# Minibinder design against a Planctomycetaceae oxidoreductase

The target is an oxidoreductase molybdopterin-binding domain-containing protein from Planctomycetaceae, possibly a single domain of it.

Target sequence: MSSSLTICGTIGEPVQLTATELSQLPEAWQVRDLATVVPGREGAAIRLSALLDAFPPTEGATHITLHASRDGFAASLPMEAVRDVGLLVYEQNAAPLTAERGGPFRFLIENAAPCKTAELDACANVKFVDRIEYSRGPGADTR

Starting binder: PDYFRGLDPRSRRSLMIAIANLAYEAGLPPREYMRSPENAAAMERAAERVRREQRERERRRRR

Predicted structure:
């Protein structure tokens, strides 16, 4: 039952966060109705910038990597480029995401370019996210 | 001061989230909020609350 997001890499100590804990980050950074910022999407998300501020990397980190460990999938993105447009979906229908809905977490990029056309593209809209990794250069990328 | 001393991982996360909220209300990044001496009283209150909650969970677990 307990689903958690791991934040690891170039961070002081790794952190594991539940959907409940994510929902407790500052309200101004919550997107309680995803459809208002990503048409056609349902659920609640926390802005990536809030995660980066509350659980910051150590000095020199330049990238984040979204891992979907169940699939061996990873997308690595420049941190500064994605921080203001990244959303981490942690809830739908007032509950944590089920696997059927792409849980435990989903990552979305606001206004992503078409898949395979840019670093910040729709291929980096990662389902089944369970781990975010900070690094001092590009991380794993299986796109 | 070491506000995080003695906290288990759950309590550490709780305090980091509390700091994020305090810092937001003050208009500062969390790291800057923690460093400013004028915020020490609020930081200590948050840390004391989290420590109390941790001790209560430990008592319940031992029963």
């Amino acid at each position: 039952m307990s689903s958690s997001l791991t934040i690891c890499g170039t961070i002081g100590e790794p952190v594991q966060l539940t959907a409940t804990e994510l929902s407790q980050l500052p309200e101004a950074w919550q997107v309680r109705d995803l459809a208002t910022v990503v048409p056609g999407r349902e659920g609640a998300a926390i802005r990536l910038s809030a995660l980066l501020d509350a659980f910051p990397p150590t000095e020199g980190a330049t990238h984040i990597t979204l891992h979907a460990s169940r699939d061996g999938f990873a997308a690595s993105l420049p941190m500064e480029a994605v921080r203001d447009v990244g959303l981490l979906v942690y809830e739908q229908n007032a509950a944590p995401l089920t696997a059927e809905r792409g849980g435990p977490f989903r990552f979305l990029i606001e206004n992503a370019a078409p898949c395979k056309t840019a670093e910040l593209d729709a291929c980096a809209n990662v389902k089944f996210v369970d781990r975010i990794e900070y690094s001092r250069g590009p991380g794993a990328d299986t796109r | 001061p070491d506000y995080f001393r003695g906290l288990d991982p759950r309590s550490r996360r709780s305090l980091m989230i509390a700091i994020a909220n305090l810092a937001y209300e003050a208009g500062l990044p969390p790291r800057e909020y923690m460093r400013s001496p004028e915020n020490a009283a609020a930081m200590e209150r948050a840390a004391e609350r989290v420590r109390r909650e941790q001790r209560e969970r430990e008592r319940r677990r031992r029963r």

All structures and binding changes described here are computed predictions, not laboratory measurements.

## Helix 1 and its surroundings

The first variant changes the binder's isoleucine 17 to arginine and arginine 31 to lysine, and ranks far lower than the starting design, which remains the reference. In the reference, Ile17 of helix 1 rests against the target's Glu21, Gln24 and Leu25, while Arg31 of helix 2 lies on target Pro56. The variant cannot be placed reliably, and the two substitutions' effects cannot be separated.

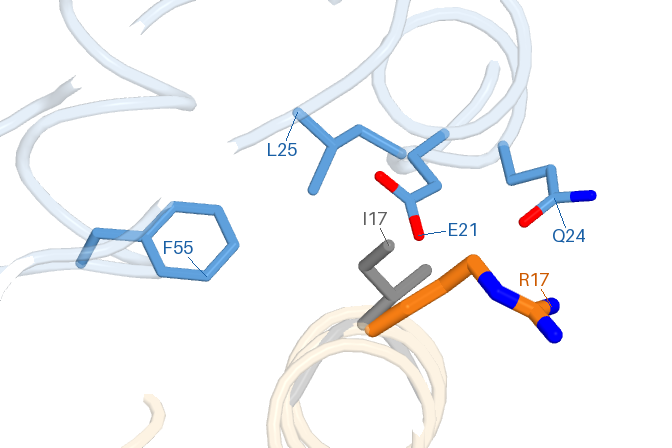
Isoleucine 17 to arginine, overlaid on the earlier pose near target Glu21, Gln24, Leu25 and Phe55, with the old side chain gray, the new one orange and target residues blue. Here and below, any dashes link polar atoms that lie close in one sampled model; a bond that most other predictions lack is treated as absent in the text.

Changing arginine 12 to tryptophan in helix 1 is predicted to destabilize the complex severely, and is dropped. Arg12 forms a salt bridge with target Glu13, which tryptophan cannot do. That loss may matter in this design, but the variant's pose is too uncertain to show a cause.

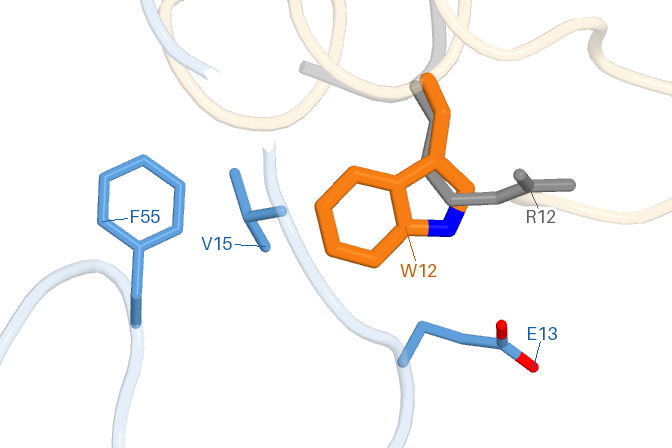
Arginine 12 to tryptophan, with target Glu13, Val15 and Phe55.

Proline 1 to glutamine with asparagine 21 to histidine ranks higher and becomes the reference. Neither loop residue at position 1 makes lasting contact with the target. In helix 1, His21 keeps the asparagine's hydrogen bond to the backbone of target Gln24 and its contact with Pro26. Binder Ala20 now reaches target Trp29, while binder Ile17 leaves Leu25. The histidine ring may seat the helix better, though neither substitution is tested alone.

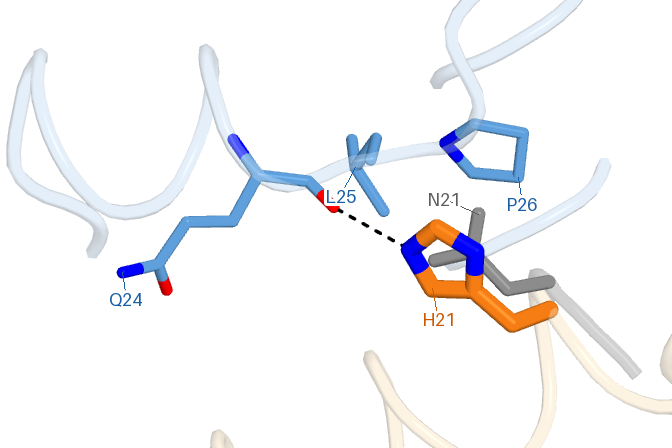
Asparagine 21 to histidine, with target Gln24, Leu25 and Pro26.

## Around the start of helix 2

Proline 29 to lysine is expected to enhance affinity and is carried forward. This loop proline has no consistent partner, whereas the lysine lies against target Asp53. The added contact, with a positive side chain beside an acidic one, plausibly outweighs any repulsion from the target's nearby Arg83.

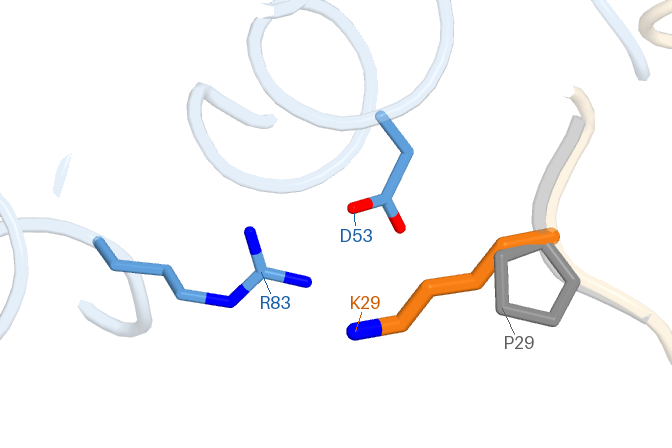
Proline 29 to lysine, with target Asp53 and Arg83.

Arginine 5 to glycine together with arginine 31 to lysine leaves the ranking essentially unchanged, so the reference stays. Loop position 5 has no regular target contact either way. Arg31 lies on target Pro56 and hydrogen-bonds to the backbone of Pro57, while lysine only grazes them. These contacts therefore seem dispensable, which points to position 17 as the likelier problem in the first variant.

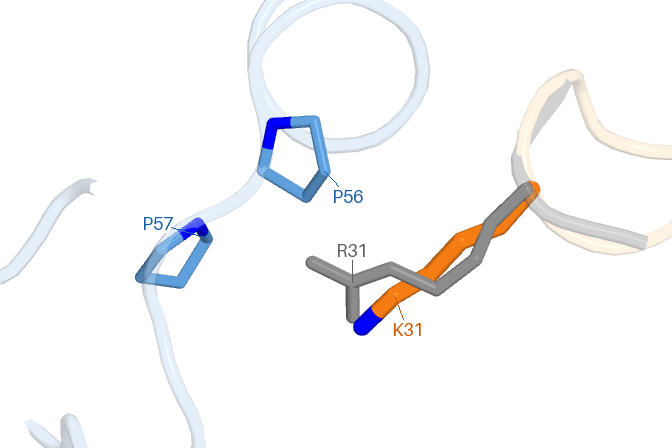
Arginine 31 to lysine, with target Pro56 and Pro57.

## The central face of helix 1

A variant combining arginine 13 to leucine, isoleucine 17 to asparagine and arginine 31 to isoleucine ranks much worse and is discarded. In the reference, Arg13 of helix 1 lies along the target's Val15, Gln16 and Leu17, hydrogen-bonds to the Gln16 backbone and forms a salt bridge with Glu21. The variant gives up those polar bonds, the hydrophobic Ile17 and the Arg31 hydrogen bond at once. No dependable pose emerges, and no single change can be blamed.

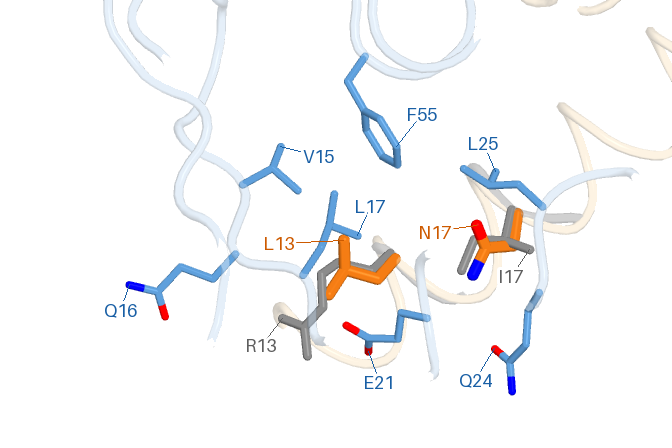
Arginine 13 to leucine and isoleucine 17 to asparagine, overlaid on the earlier pose near target Val15, Gln16, Leu17, Glu21, Gln24, Leu25 and Phe55.

Histidine 21 to phenylalanine is expected to reduce affinity sharply, so histidine stays. Asparagine and histidine both donate a hydrogen bond to the backbone of target Gln24, and a phenyl ring has no donor. Although the variant's placement is unresolved, this suggests that contact with target Pro26 is not enough.

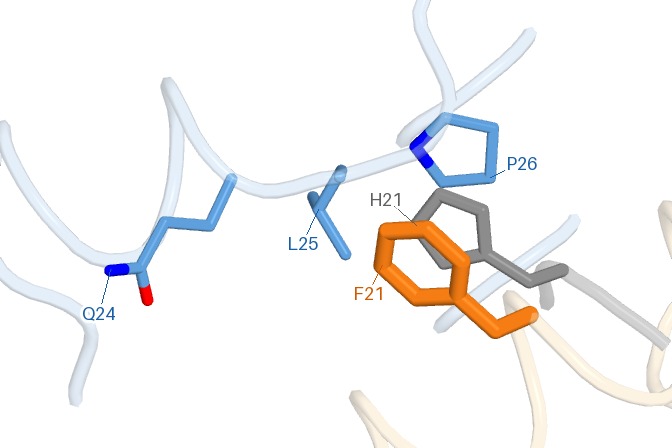
Histidine 21 to phenylalanine, with target Gln24, Leu25 and Pro26.

With isoleucine 17 to phenylalanine and proline 30 to glutamate, the design ranks far lower and is set aside. The model finds no convincing arrangement for it. A rigid ring may fit poorly where Ile17 meets the target's Glu21, Gln24 and Leu25. Replacing Pro30, which touches target Asp53 from the start of helix 2, could also bring two negative charges together. Either or both may be responsible.

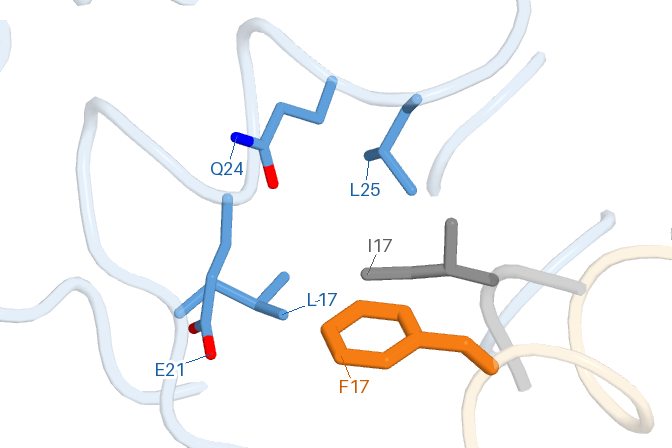
Isoleucine 17 to phenylalanine, with target Leu17, Glu21, Gln24 and Leu25.

Tyrosine 24 to valine is predicted to stabilize the complex, giving a new reference. The tyrosine, in helix 1, touches target Pro26 and Ala28. Valine keeps Pro26 and exchanges Ala28 for Trp29. A compact hydrophobic side chain probably nestles against the proline and tryptophan rings more easily than a long aromatic one.

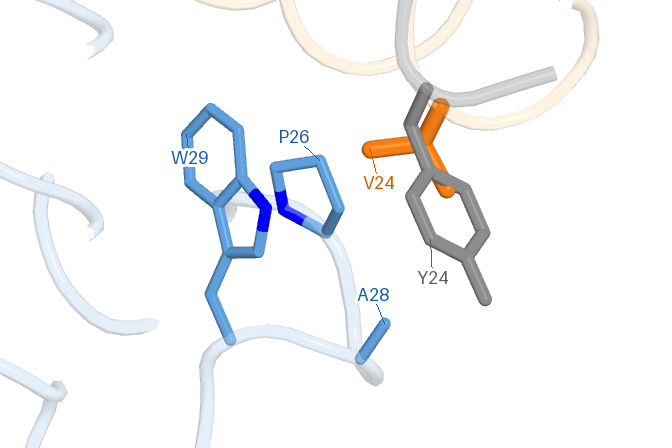
Tyrosine 24 to valine, with target Pro26, Ala28 and Trp29.

## The early part of helix 1

Arginine 12 to glutamine has little effect on predicted affinity and is not adopted. The salt bridge with target Glu13 disappears and no stable contact replaces it, so the current reference apparently does not depend on this charge pair.

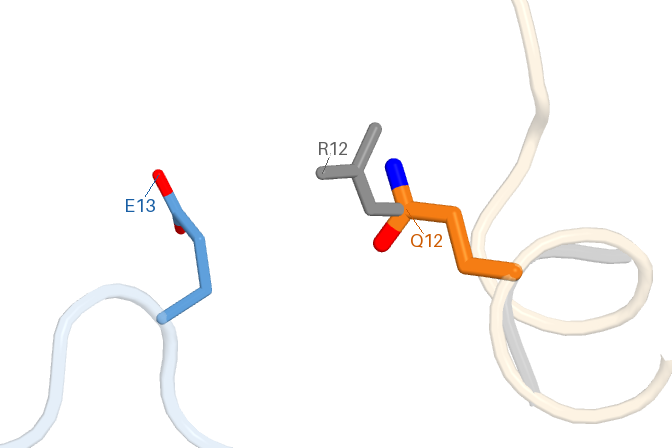
Arginine 12 to glutamine, with target Glu13.

Arginine 12 to tryptophan, now in the current reference, ranks about level, and arginine is retained. The ring gives up target Glu13 and settles on Val15 and Phe55. This same substitution ranked far lower in the starting design. Perhaps the changes accepted since then anchor the binder well enough to tolerate it.

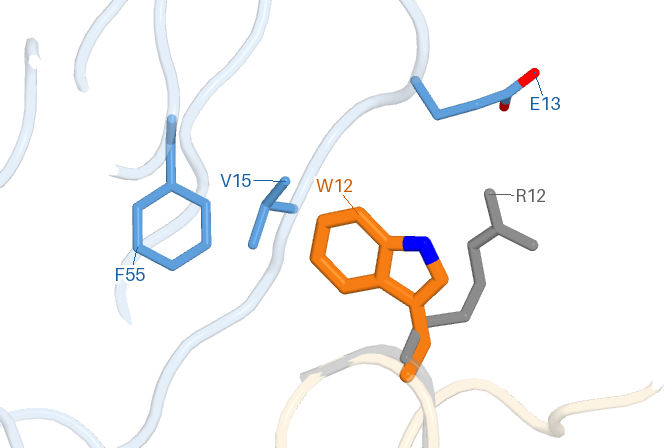
Arginine 12 to tryptophan, with target Glu13, Val15 and Phe55.

The combination of arginine 12 to lysine, arginine 13 to isoleucine and serine 36 to arginine ranks better and becomes the reference. Lys12 preserves the salt bridge with target Glu13, and loop position 36 has no sustained contact before or after. Ile13 loses the arginine's bonds to the target's Gln16 backbone and Glu21 side chain, but fits against its Leu17, Glu21 and Phe55. Covering this partly hydrophobic patch is a plausible source of the gain, although no variant isolates it.

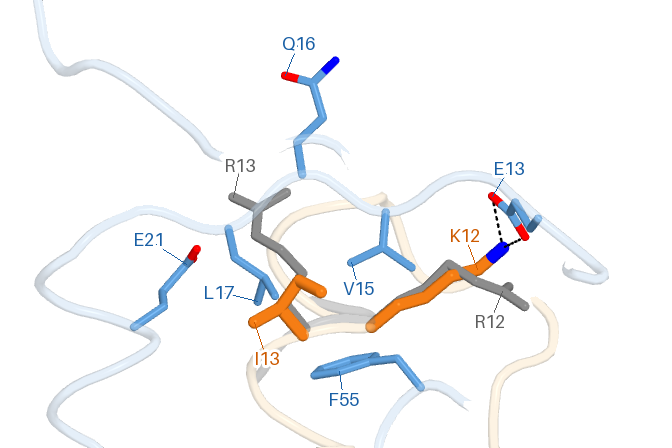
Arginine 13 to isoleucine and arginine 12 to lysine, with target Glu13, Val15, Gln16, Leu17, Glu21 and Phe55.

## The helix 1 face and the following loop

On its own, isoleucine 17 to arginine is expected to reduce affinity, and is not kept. Isoleucine contacts the target's Glu21 and Gln24. Arginine hydrogen-bonds to Gln24 and touches Leu25, but leaves Glu21 and forms no salt bridge with it. The new bond apparently does not compensate for losing a compact hydrophobic side chain.

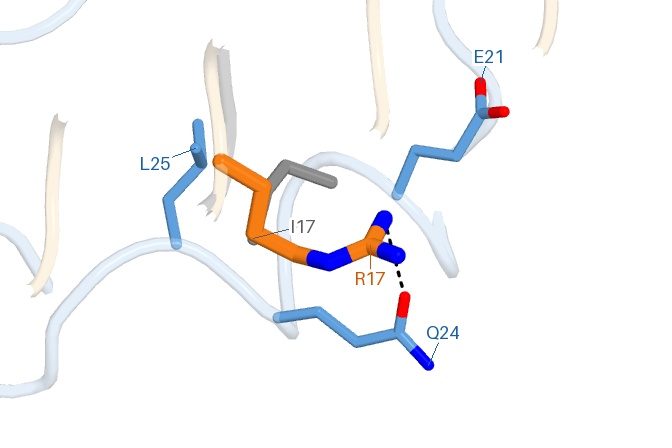
Isoleucine 17 to arginine, with target Glu21, Gln24 and Leu25.

Methionine 16 to phenylalanine plus lysine 29 to asparagine ranks lower, leaving the reference in place. In helix 1, Phe16 keeps methionine's contacts with target Ala54 and Phe55 and adds Leu25 and Trp29. However, Asn29 no longer holds target Asp53, binder Pro30 loses it too, and binder Ile13 leaves Phe55. The ring may displace its neighbors, or the missing lysine may account for the decline.

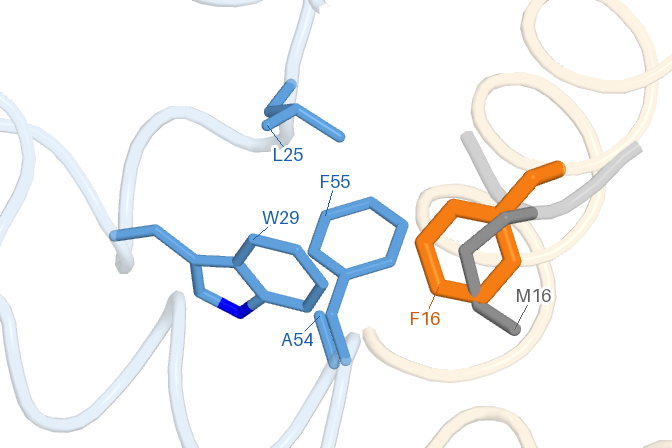
Methionine 16 to phenylalanine, with target Leu25, Trp29, Ala54 and Phe55.

Lysine 12 to phenylalanine neither raises nor lowers the ranking appreciably, so lysine stays. The salt bridge with target Glu13 gives way to contact with Val15, which binder Ile13 now also reaches. As with tryptophan in the later background, hydrophobic contact and the charge pair seem roughly interchangeable.

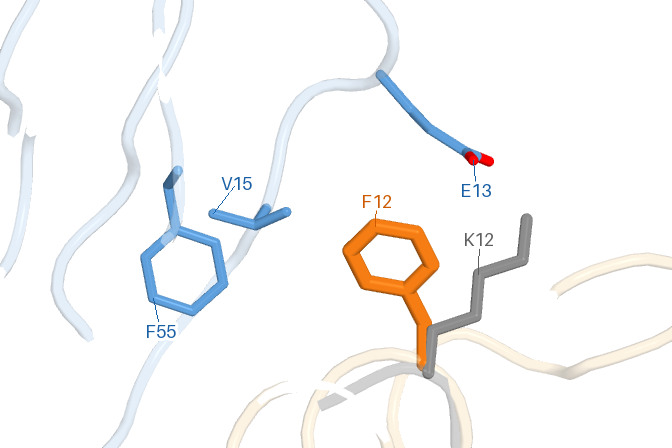
Lysine 12 to phenylalanine, with target Glu13, Val15 and Phe55.

Isoleucine 17 to methionine with lysine 29 to glutamate is predicted to destabilize the complex strongly, and is rejected. Met17 retains the target's Glu21 and Gln24 and adds Leu25, but Glu29 puts a negative charge near target Asp53. Binder Ile13 also shifts from Glu21 and Phe55 to Val15. Charge repulsion is a reasonable explanation, though methionine may contribute.

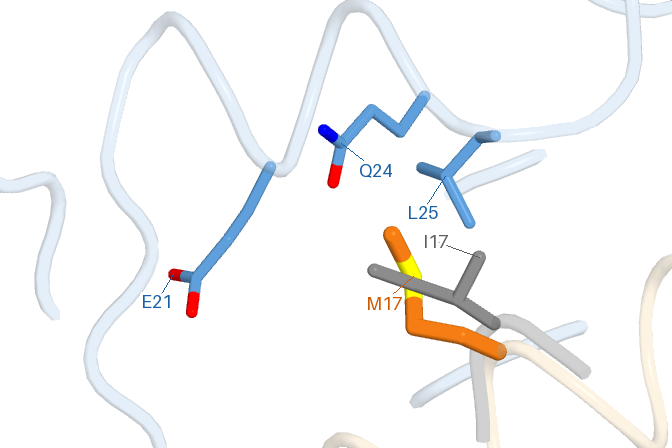
Isoleucine 17 to methionine, with target Glu21, Gln24 and Leu25.

## The whole complex

The best design overall carries Gln1, Lys12, Ile13, His21, Val24, Lys29 and Arg36 in place of the starting residues. It ranks far higher than the starting design, and its interface is predicted with confidence.

Final binder: QDYFRGLDPRSKISLMIAIAHLAVEAGLKPREYMRRPENAAAMERAAERVRREQRERERRRRR

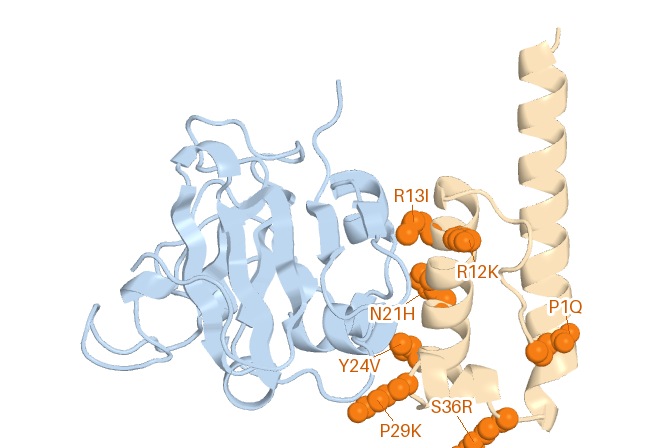
The final complex, with the target pale blue, the binder pale orange and side chains that differ from the start as orange spheres.

## What the target wants from a binder

The predictions favor a largely hydrophobic face on helix 1. Binder Ile13, Met16 and Ile17 cover the target's Leu17, Glu21, Gln24, Ala54 and Phe55, while binder Ala20 and Val24 sit on target Pro26 and Trp29. Compact valine is preferred to tyrosine at position 24. Every variant replacing Ile17 ranks lower, although only arginine is tested alone.

Two polar features are also favored: a hydrogen-bond donor such as histidine at binder position 21, facing the target's Gln24 backbone, and lysine at binder position 29, beside target Asp53. Binder Pro30 adds contact with target Trp29 and Asp53. Position 12 accepts basic, neutral polar or aromatic side chains in the later designs, and position 31 appears to tolerate lysine.

The predictions argue against phenylalanine at binder position 21, arginine at 17 and, less certainly, acidic residues at 29 or 30. They also caution against adding contacts for their own sake, since variants with Phe16 or Met17 touch more of the target at those positions yet rank lower.